Designing a minibinder against universal stress protein UspA

The target is universal stress protein UspA from the Terrabacteria group.

Target sequence: MPGIVVGIDGSPNSERALDWAMRQGAALHVPVTVITVHEVAKSYWGHIPVIGPADRPLLDNLHQAAEEMTQKVASRMGNAQPASVSIRAVDGFVVKELVDASQDADMVVVGARGGSGFARLLMGSVSSEVVQHSACPVVIVPHKR

Starting minibinder: SNGPDKVFFYDDDGLFIEYDFKTGESVMILTPDQLEDAEELLEIFEAAPPGERRDMVVDFLRRKIEEYKQ

This is the structural model for those sequences.
Amino acid sequence: MPGIVVGIDGSPNSERALDWAMRQGAALHVPVTVITVHEVAKSYWGHIPVIGPADRPLLDNLHQAAEEMTQKVASRMGNAQPASVSIRAVDGFVVKELVDASQDADMVVVGARGGSGFARLLMGSVSSEVVQHSACPVVIVPHKR
Amino acid sequence: SNGPDKVFFYDDDGLFIEYDFKTGESVMILTPDQLEDAEELLEIFEAAPPGERRDMVVDFLRRKIEEYKQ
């Protein structure tokens, strides 16, 4: 059964997107898949870039953090809940992972802004790039005024 | 598919913008508070790299914000 995919990064705007996705998933009685992405770190040996995957403890920590945010949102909801809620913490590139997930989803939900604790300057492009490439409709949730 | 057919913008008051990339058709429900949300969205998308759908969203938001303020 397709459903809703929502991308989160722990920012307040991503929590608003998660809240929307959870409430919509409850209203429609569809699955909600919550995705958080650890982007591949770049480092250097001399001038040669070294790219490695996240280790298992880091991904487990990200999964736990996403689960905690999701439970926080669920605790604020009324009696209705989505048909199911799945948490995915993956290693990759944010836009690519969300676009890949869009292939089997009814919609992809993202905050207008995102950021791994960094200023909004660089992370605004995730929502725009998902709008460029998603295989399904995209829902954008603006940050709180 | 090389991108979605539609984008939806939701705020605390609900759906306020729907844009269809294939047809150019739009539905917009603006309250005074939603004007601020639309201006923020414009700022975000203007800062993003150029792209066909990004450019369509920017052009749409600019037009609707200007119309609303007049």

All structures and outcomes here come from computational prediction rather than measurement, so real binding may differ.

Trial 1. The mutation I29→N gives a better predicted binder than the starting design and becomes the reference. Position 29 lies in the binder's third strand, where neither isoleucine nor the polar asparagine makes lasting contact with the target. The contacts therefore don't explain the gain.

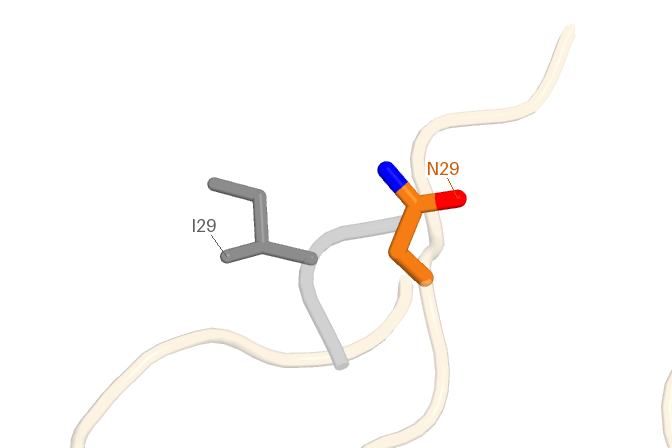
I29→N, with the old side chain gray and the new one orange; target residues, blue in close-ups, are too distant to appear here. Each close-up shows one of several predicted models, with close polar atoms joined by dashes; the text follows the consensus of the predictions, so the two can differ.

Trial 2. With L41→R, in the binder's first helix, the design is a poorer predicted binder, so leucine stays. Leucine grazes the target's A112, I140 and P142, whereas arginine rests against A112 alone. All three are nonpolar, which probably makes this an awkward place for a long, charged side chain.

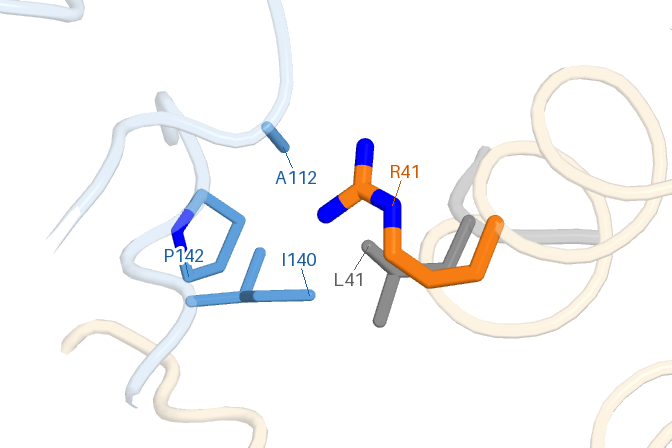
L41→R beside the target's A112, I140 and P142.

Trial 3. I44→F, on the same helix, makes a poorer predicted binder and is dropped. Isoleucine sits against the target's A112 and R113, while phenylalanine keeps A112 but trades R113 for G124 and S127. The binder's E40 gains a salt bridge to target R145, and its D37 loses contact with target P142. The larger ring may change how the helix settles on the surface.

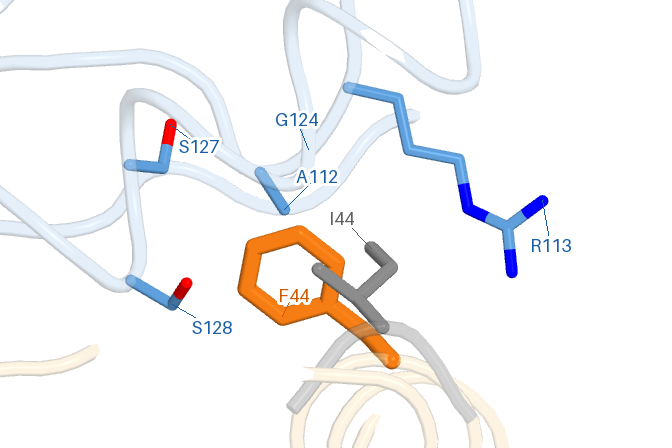
I44→F among target residues A112, R113, G124, S127 and S128.

Trial 4. R53→T, in the binder's second helix, yields a much poorer predicted binder, and the reference stands. Arginine lies against the target's V131 and Q132, and its backbone hydrogen-bonds to Q132. The threonine variant cannot be placed reliably on the target, leaving no new contacts to compare. One possibility is that a side chain branching so close to the backbone disturbs this helical position.

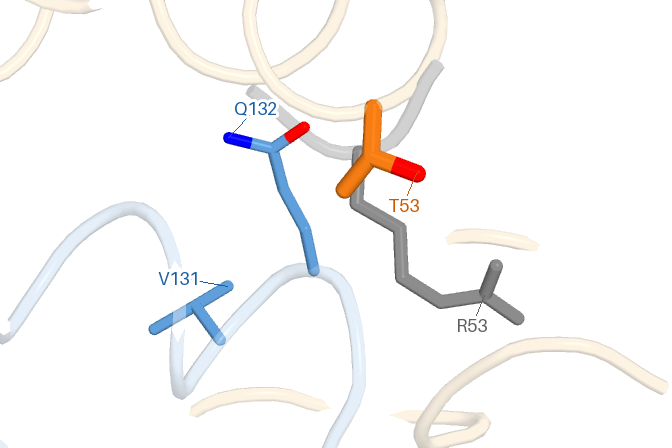
R53→T with the target's V131 and Q132.

Trial 5. V27→F produces a better predicted binder, which takes over as the reference. Neither side chain at this third-strand position stays in touch with the target, but the binder's I44 picks up a contact with target G124. The effect is presumably indirect, perhaps through packing within the binder.

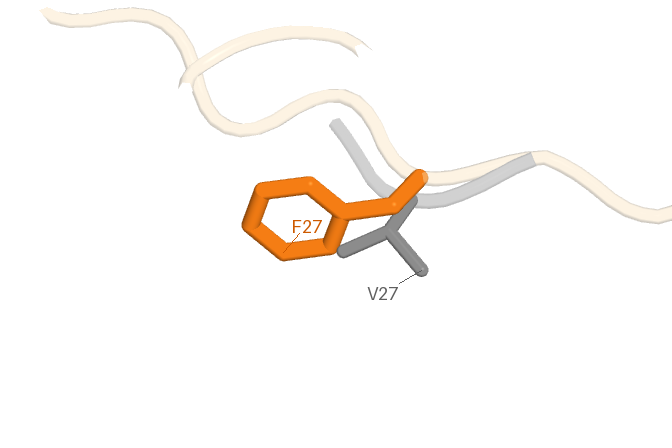
V27→F, with no target residue near enough to show.

Trial 6. After I44→V, the design is a comparable predicted binder, and isoleucine is retained. The shorter valine holds on to target R113 but gives up A112 and G124. Elsewhere, binder R53 gains contact with target V131, and binder E40 loses its hydrogen bond to target H143. Taken with trial 3, this suggests that position 44 accepts a small trim more readily than an aromatic ring.

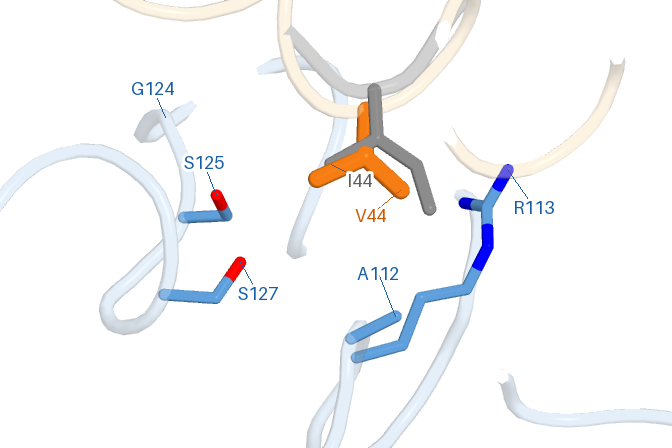
I44→V near target residues A112, R113, G124, S125 and S127.

Trial 7. Three loop mutations, D11→N, F21→D and A48→S, together give a much poorer predicted binder, and none is kept. Position 11 skims the target's R16 and P142 in both designs, and the new serine turns a faint contact with target S128 into a hydrogen bond. Aspartate at 21 loses the phenylalanine's packing against target V131. Binder R53 gains hydrogen bonds to the target backbone, but the binder's P4 and V7 lose target V131 and V138, respectively. Replacing a ring with a charge beside a nonpolar patch is a plausible cause, although the trial doesn't separate the mutations.

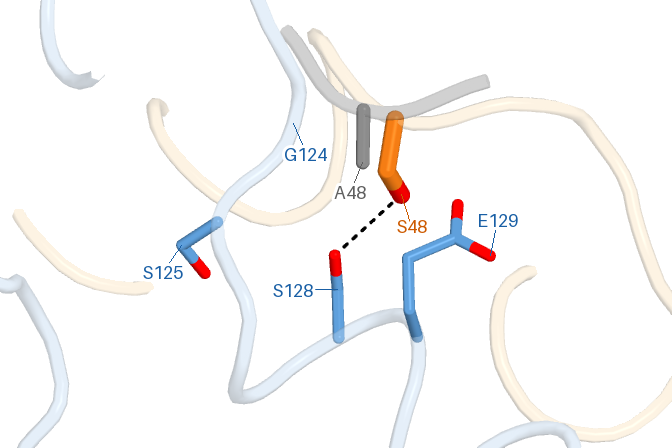
A48→S with the target's G124, S125, S128 and E129.

Trial 8. F45→K, in the first helix, leaves a far poorer predicted binder and is discarded. Phenylalanine covers the target's S128, V131 and I140, and with lysine there is no dependable prediction of how the binder docks. A charged, flexible side chain is likely a poor substitute for a ring on this largely hydrophobic surface.

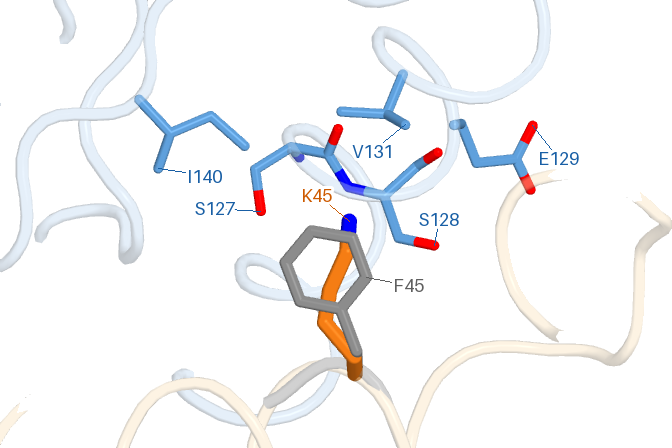
F45→K laid onto the earlier design's pose, with target residues S127, S128, E129, V131 and I140.

Trial 9. R53→N gives about as good a predicted binder as the reference, which keeps its arginine. Asparagine preserves the packing and the backbone hydrogen bond with target Q132, and it also touches target V131 and hydrogen-bonds to that residue's backbone. Arginine's charge and length thus look dispensable, so the loss in trial 4 more likely reflects something particular to threonine.

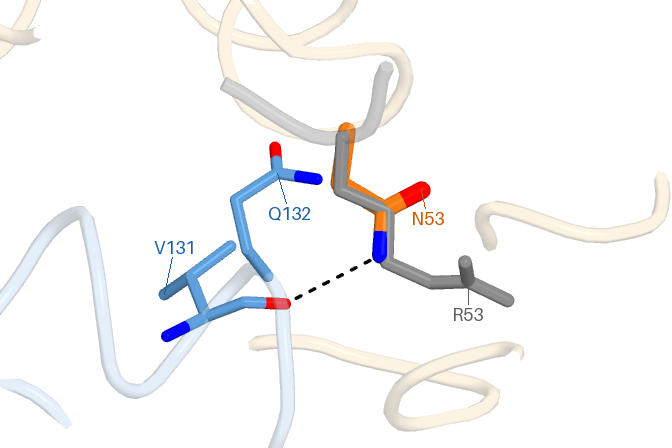
R53→N next to the target's V131 and Q132.

Trial 10. I17→G, in the binder's second strand, results in a better predicted binder and is carried forward. Neither residue has a persistent target contact. However, binder R53 now hydrogen-bonds to the backbone of target V131 and S134, while binder P4 lets go of target V131, S134 and V138. Glycine usually destabilizes strands, but removing this side chain may allow a useful adjustment in how the binder sits.

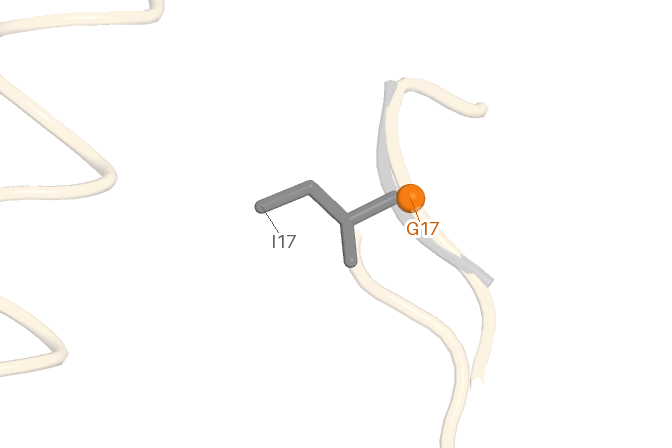
I17→G, with no target residue within drawing range.

Trial 11. Combining Y10→Q, F16→L and R54→I makes a similar predicted binder, so the reference is unchanged. In the first strand, glutamine keeps tyrosine's contacts with target W20 and V139 and its backbone pairing with I140, and adds a hydrogen bond to W20. Leucine in the second strand only brushes target P142, where phenylalanine packs, while isoleucine in the second helix adds packing against target S128 and Q132. Among other shifts, binder R53 loses its bonds to the target backbone. Gains and losses may simply cancel.

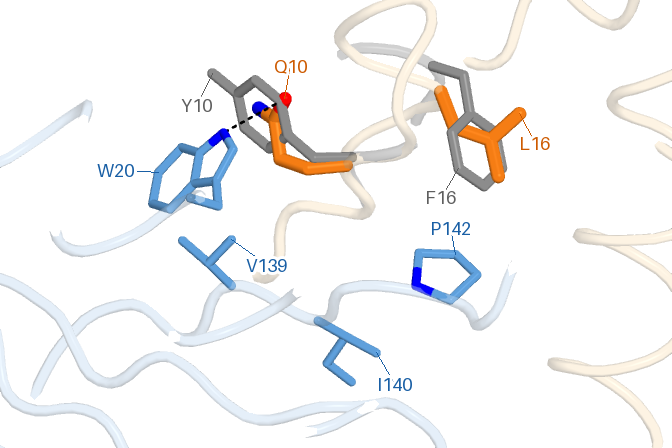
Y10→Q and F16→L with target residues W20, V139, I140 and P142.

Trial 12. P4→V leaves the design neither a better nor a poorer predicted binder and is not adopted. In the reference, this loop proline makes only glancing contact with the target's A135, C136 and P137. Valine is similarly loose against the last two, and binder R53 gains contact with target V131. Little seems to rest on this side chain.

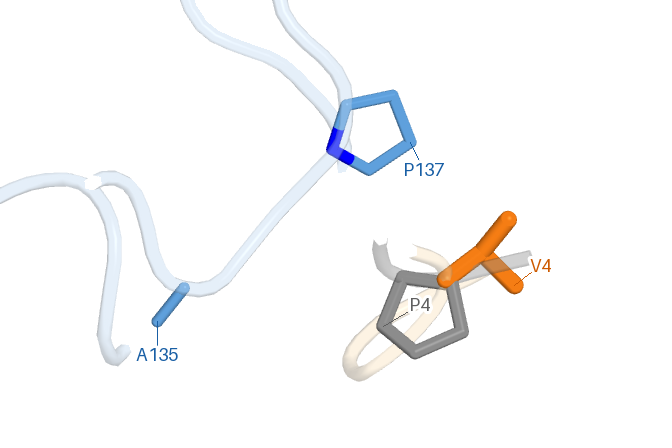
P4→V near the target's A135 and P137.

Trial 13. With E36→D, in the first helix, the result is an essentially equivalent predicted binder, and glutamate stays. Both acids lie against target R145, and the aspartate adds a hydrogen bond to it through its own backbone. Keeping a negative charge near that arginine may be why the shorter side chain makes so little difference.

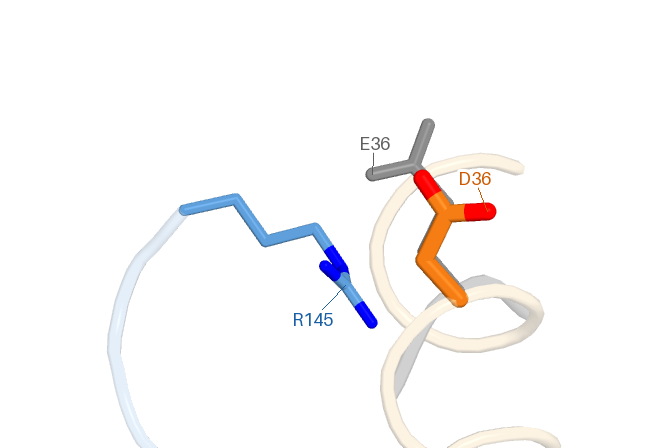
E36→D beside the target's R145.

Trial 14. G3→M, F8→L and F45→Q together make a much poorer predicted binder, and the set is rejected. Loop position 3 hardly reaches target P137 either way. Leucine at 8, in the first strand, loses target P137 but keeps V139 and the backbone pairing with V138 and I140. Glutamine at 45 touches and hydrogen-bonds to target S128 but abandons V131 and I140. Given trial 8, that lost hydrophobic contact is the leading suspect, though it isn't isolated here.

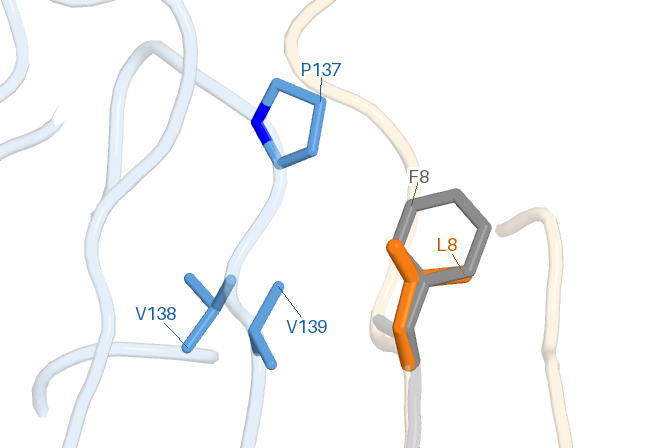
F8→L with target residues P137, V138 and V139.

Trial 15. F45→L alone gives a far poorer predicted binder, so phenylalanine remains. Leucine reaches target S128 but misses V131 and I140. The binder's V7 and F21 also lose their packing against target V131, and its R53 loses a hydrogen bond to that residue's backbone. Hydrophobicity by itself is apparently not enough: the ring's size and shape seem to hold together a whole cluster of contacts.

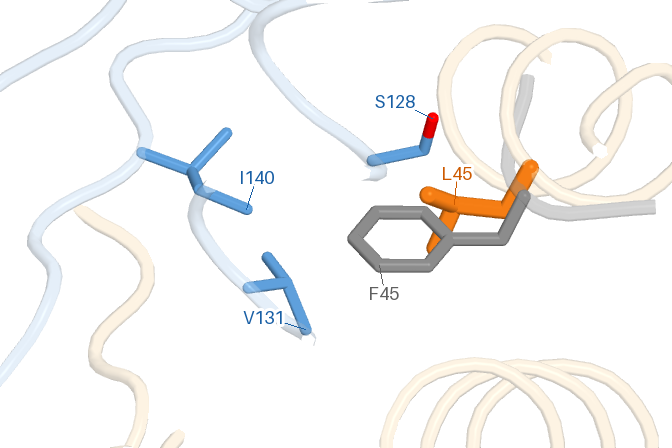
F45→L with the target's S128, V131 and I140.

Trial 16. The combination of D5→P, F8→L and D37→A is a better predicted binder and becomes the reference. Loop position 5 has no stable target contact before or after. Leucine at 8 again gives up target P137 while keeping V139 and the backbone pairing, and alanine in the first helix rests on target P142 as aspartate does. The binder's K6 and I44 gain target P137 and S125, respectively, while its D12 loses a salt bridge to target R16. Proline may stiffen the loop, and alanine may suit both the helix and its nonpolar neighbor, but no single mutation can take the credit.

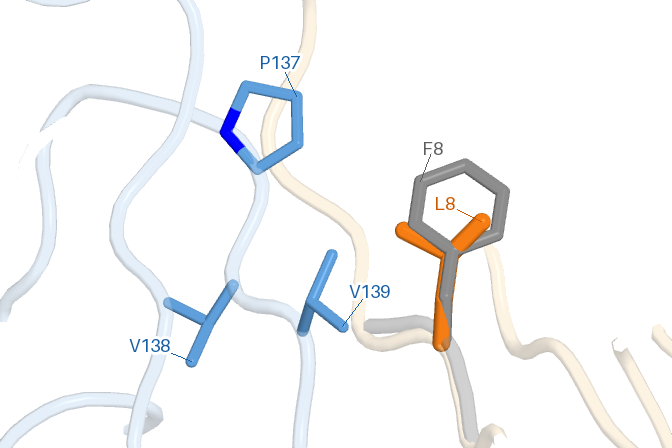
F8→L alongside the target's P137, V138 and V139.

Trial 17. R54→D, in the second helix, makes a poorer predicted binder and is not kept. Arginine's backbone hydrogen-bonds to target Q132, whereas aspartate only skims S128 and Q132. The binder shifts position: its P4 regains target V131, S134 and V138, but its I44 loses target S125 and its R53 loses the bonds to the target backbone. Isoleucine preserves the Q132 bond in trial 11, so aspartate's negative charge or weak helix preference is a likelier cause than the absence of arginine.

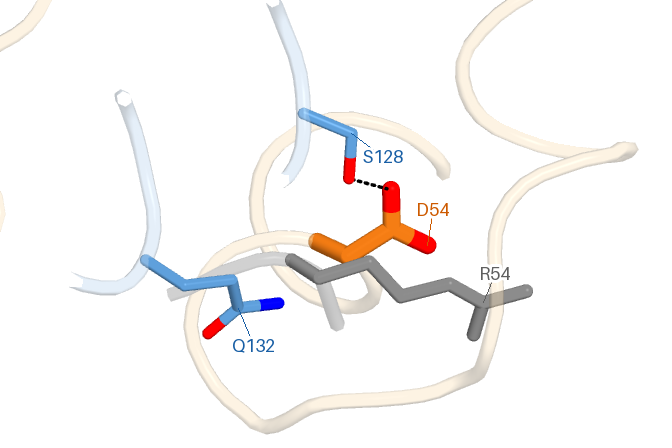
R54→D near the target's S128 and Q132.

The best design overall is the reference from trial 16, a far better predicted binder than the start, with a confidently modelled interface. It carries D5→P, F8→L, I17→G, V27→F, I29→N and D37→A.

Final sequence: SNGPPKVLFYDDDGLFGEYDFKTGESFMNLTPDQLEAAEELLEIFEAAPPGERRDMVVDFLRRKIEEYKQ

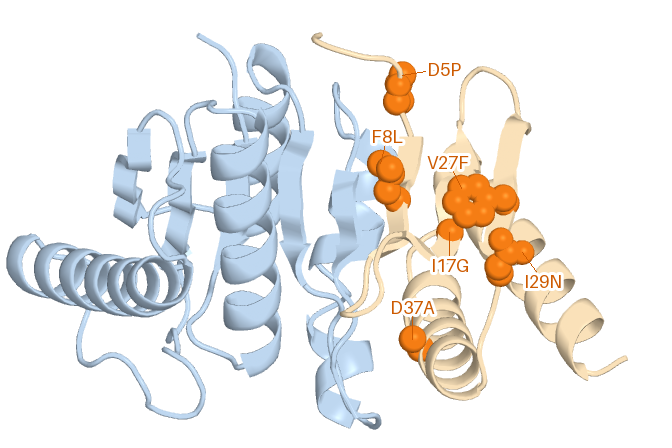
The final complex, with the target pale blue, the binder pale orange and the side chains that differ from the start as orange spheres.

For this target, the predictions favor a binder whose first strand pairs, through the backbone of positions 6, 8 and 10, with the target's V138 and I140. The side chains there have some freedom, with leucine or phenylalanine at 8 and tyrosine or glutamine at 10 all preserving the pairing. Beside it, they favor a hydrophobic cluster of binder V7, F9, F21 and F45 over target V131 and I140. Phenylalanine at 45 is the clearest requirement, while the case for F21 rests on a combined trial.

Along the binder's first helix, the predictions support an acid at 36 facing target R145, leucine over arginine at 41, and a modest aliphatic side chain at 44, with room for alanine at 37 against target P142. In the second helix, they favor arginine or asparagine at 53 and a residue at 54 that maintains the backbone hydrogen bond to target Q132. Binder positions 17, 27 and 29 also deserve attention, since each improves predicted binding without steady target contact. The choices to avoid are charges against the nonpolar patches, phenylalanine at 44, loss of the ring at 45, threonine at 53 and aspartate at 54.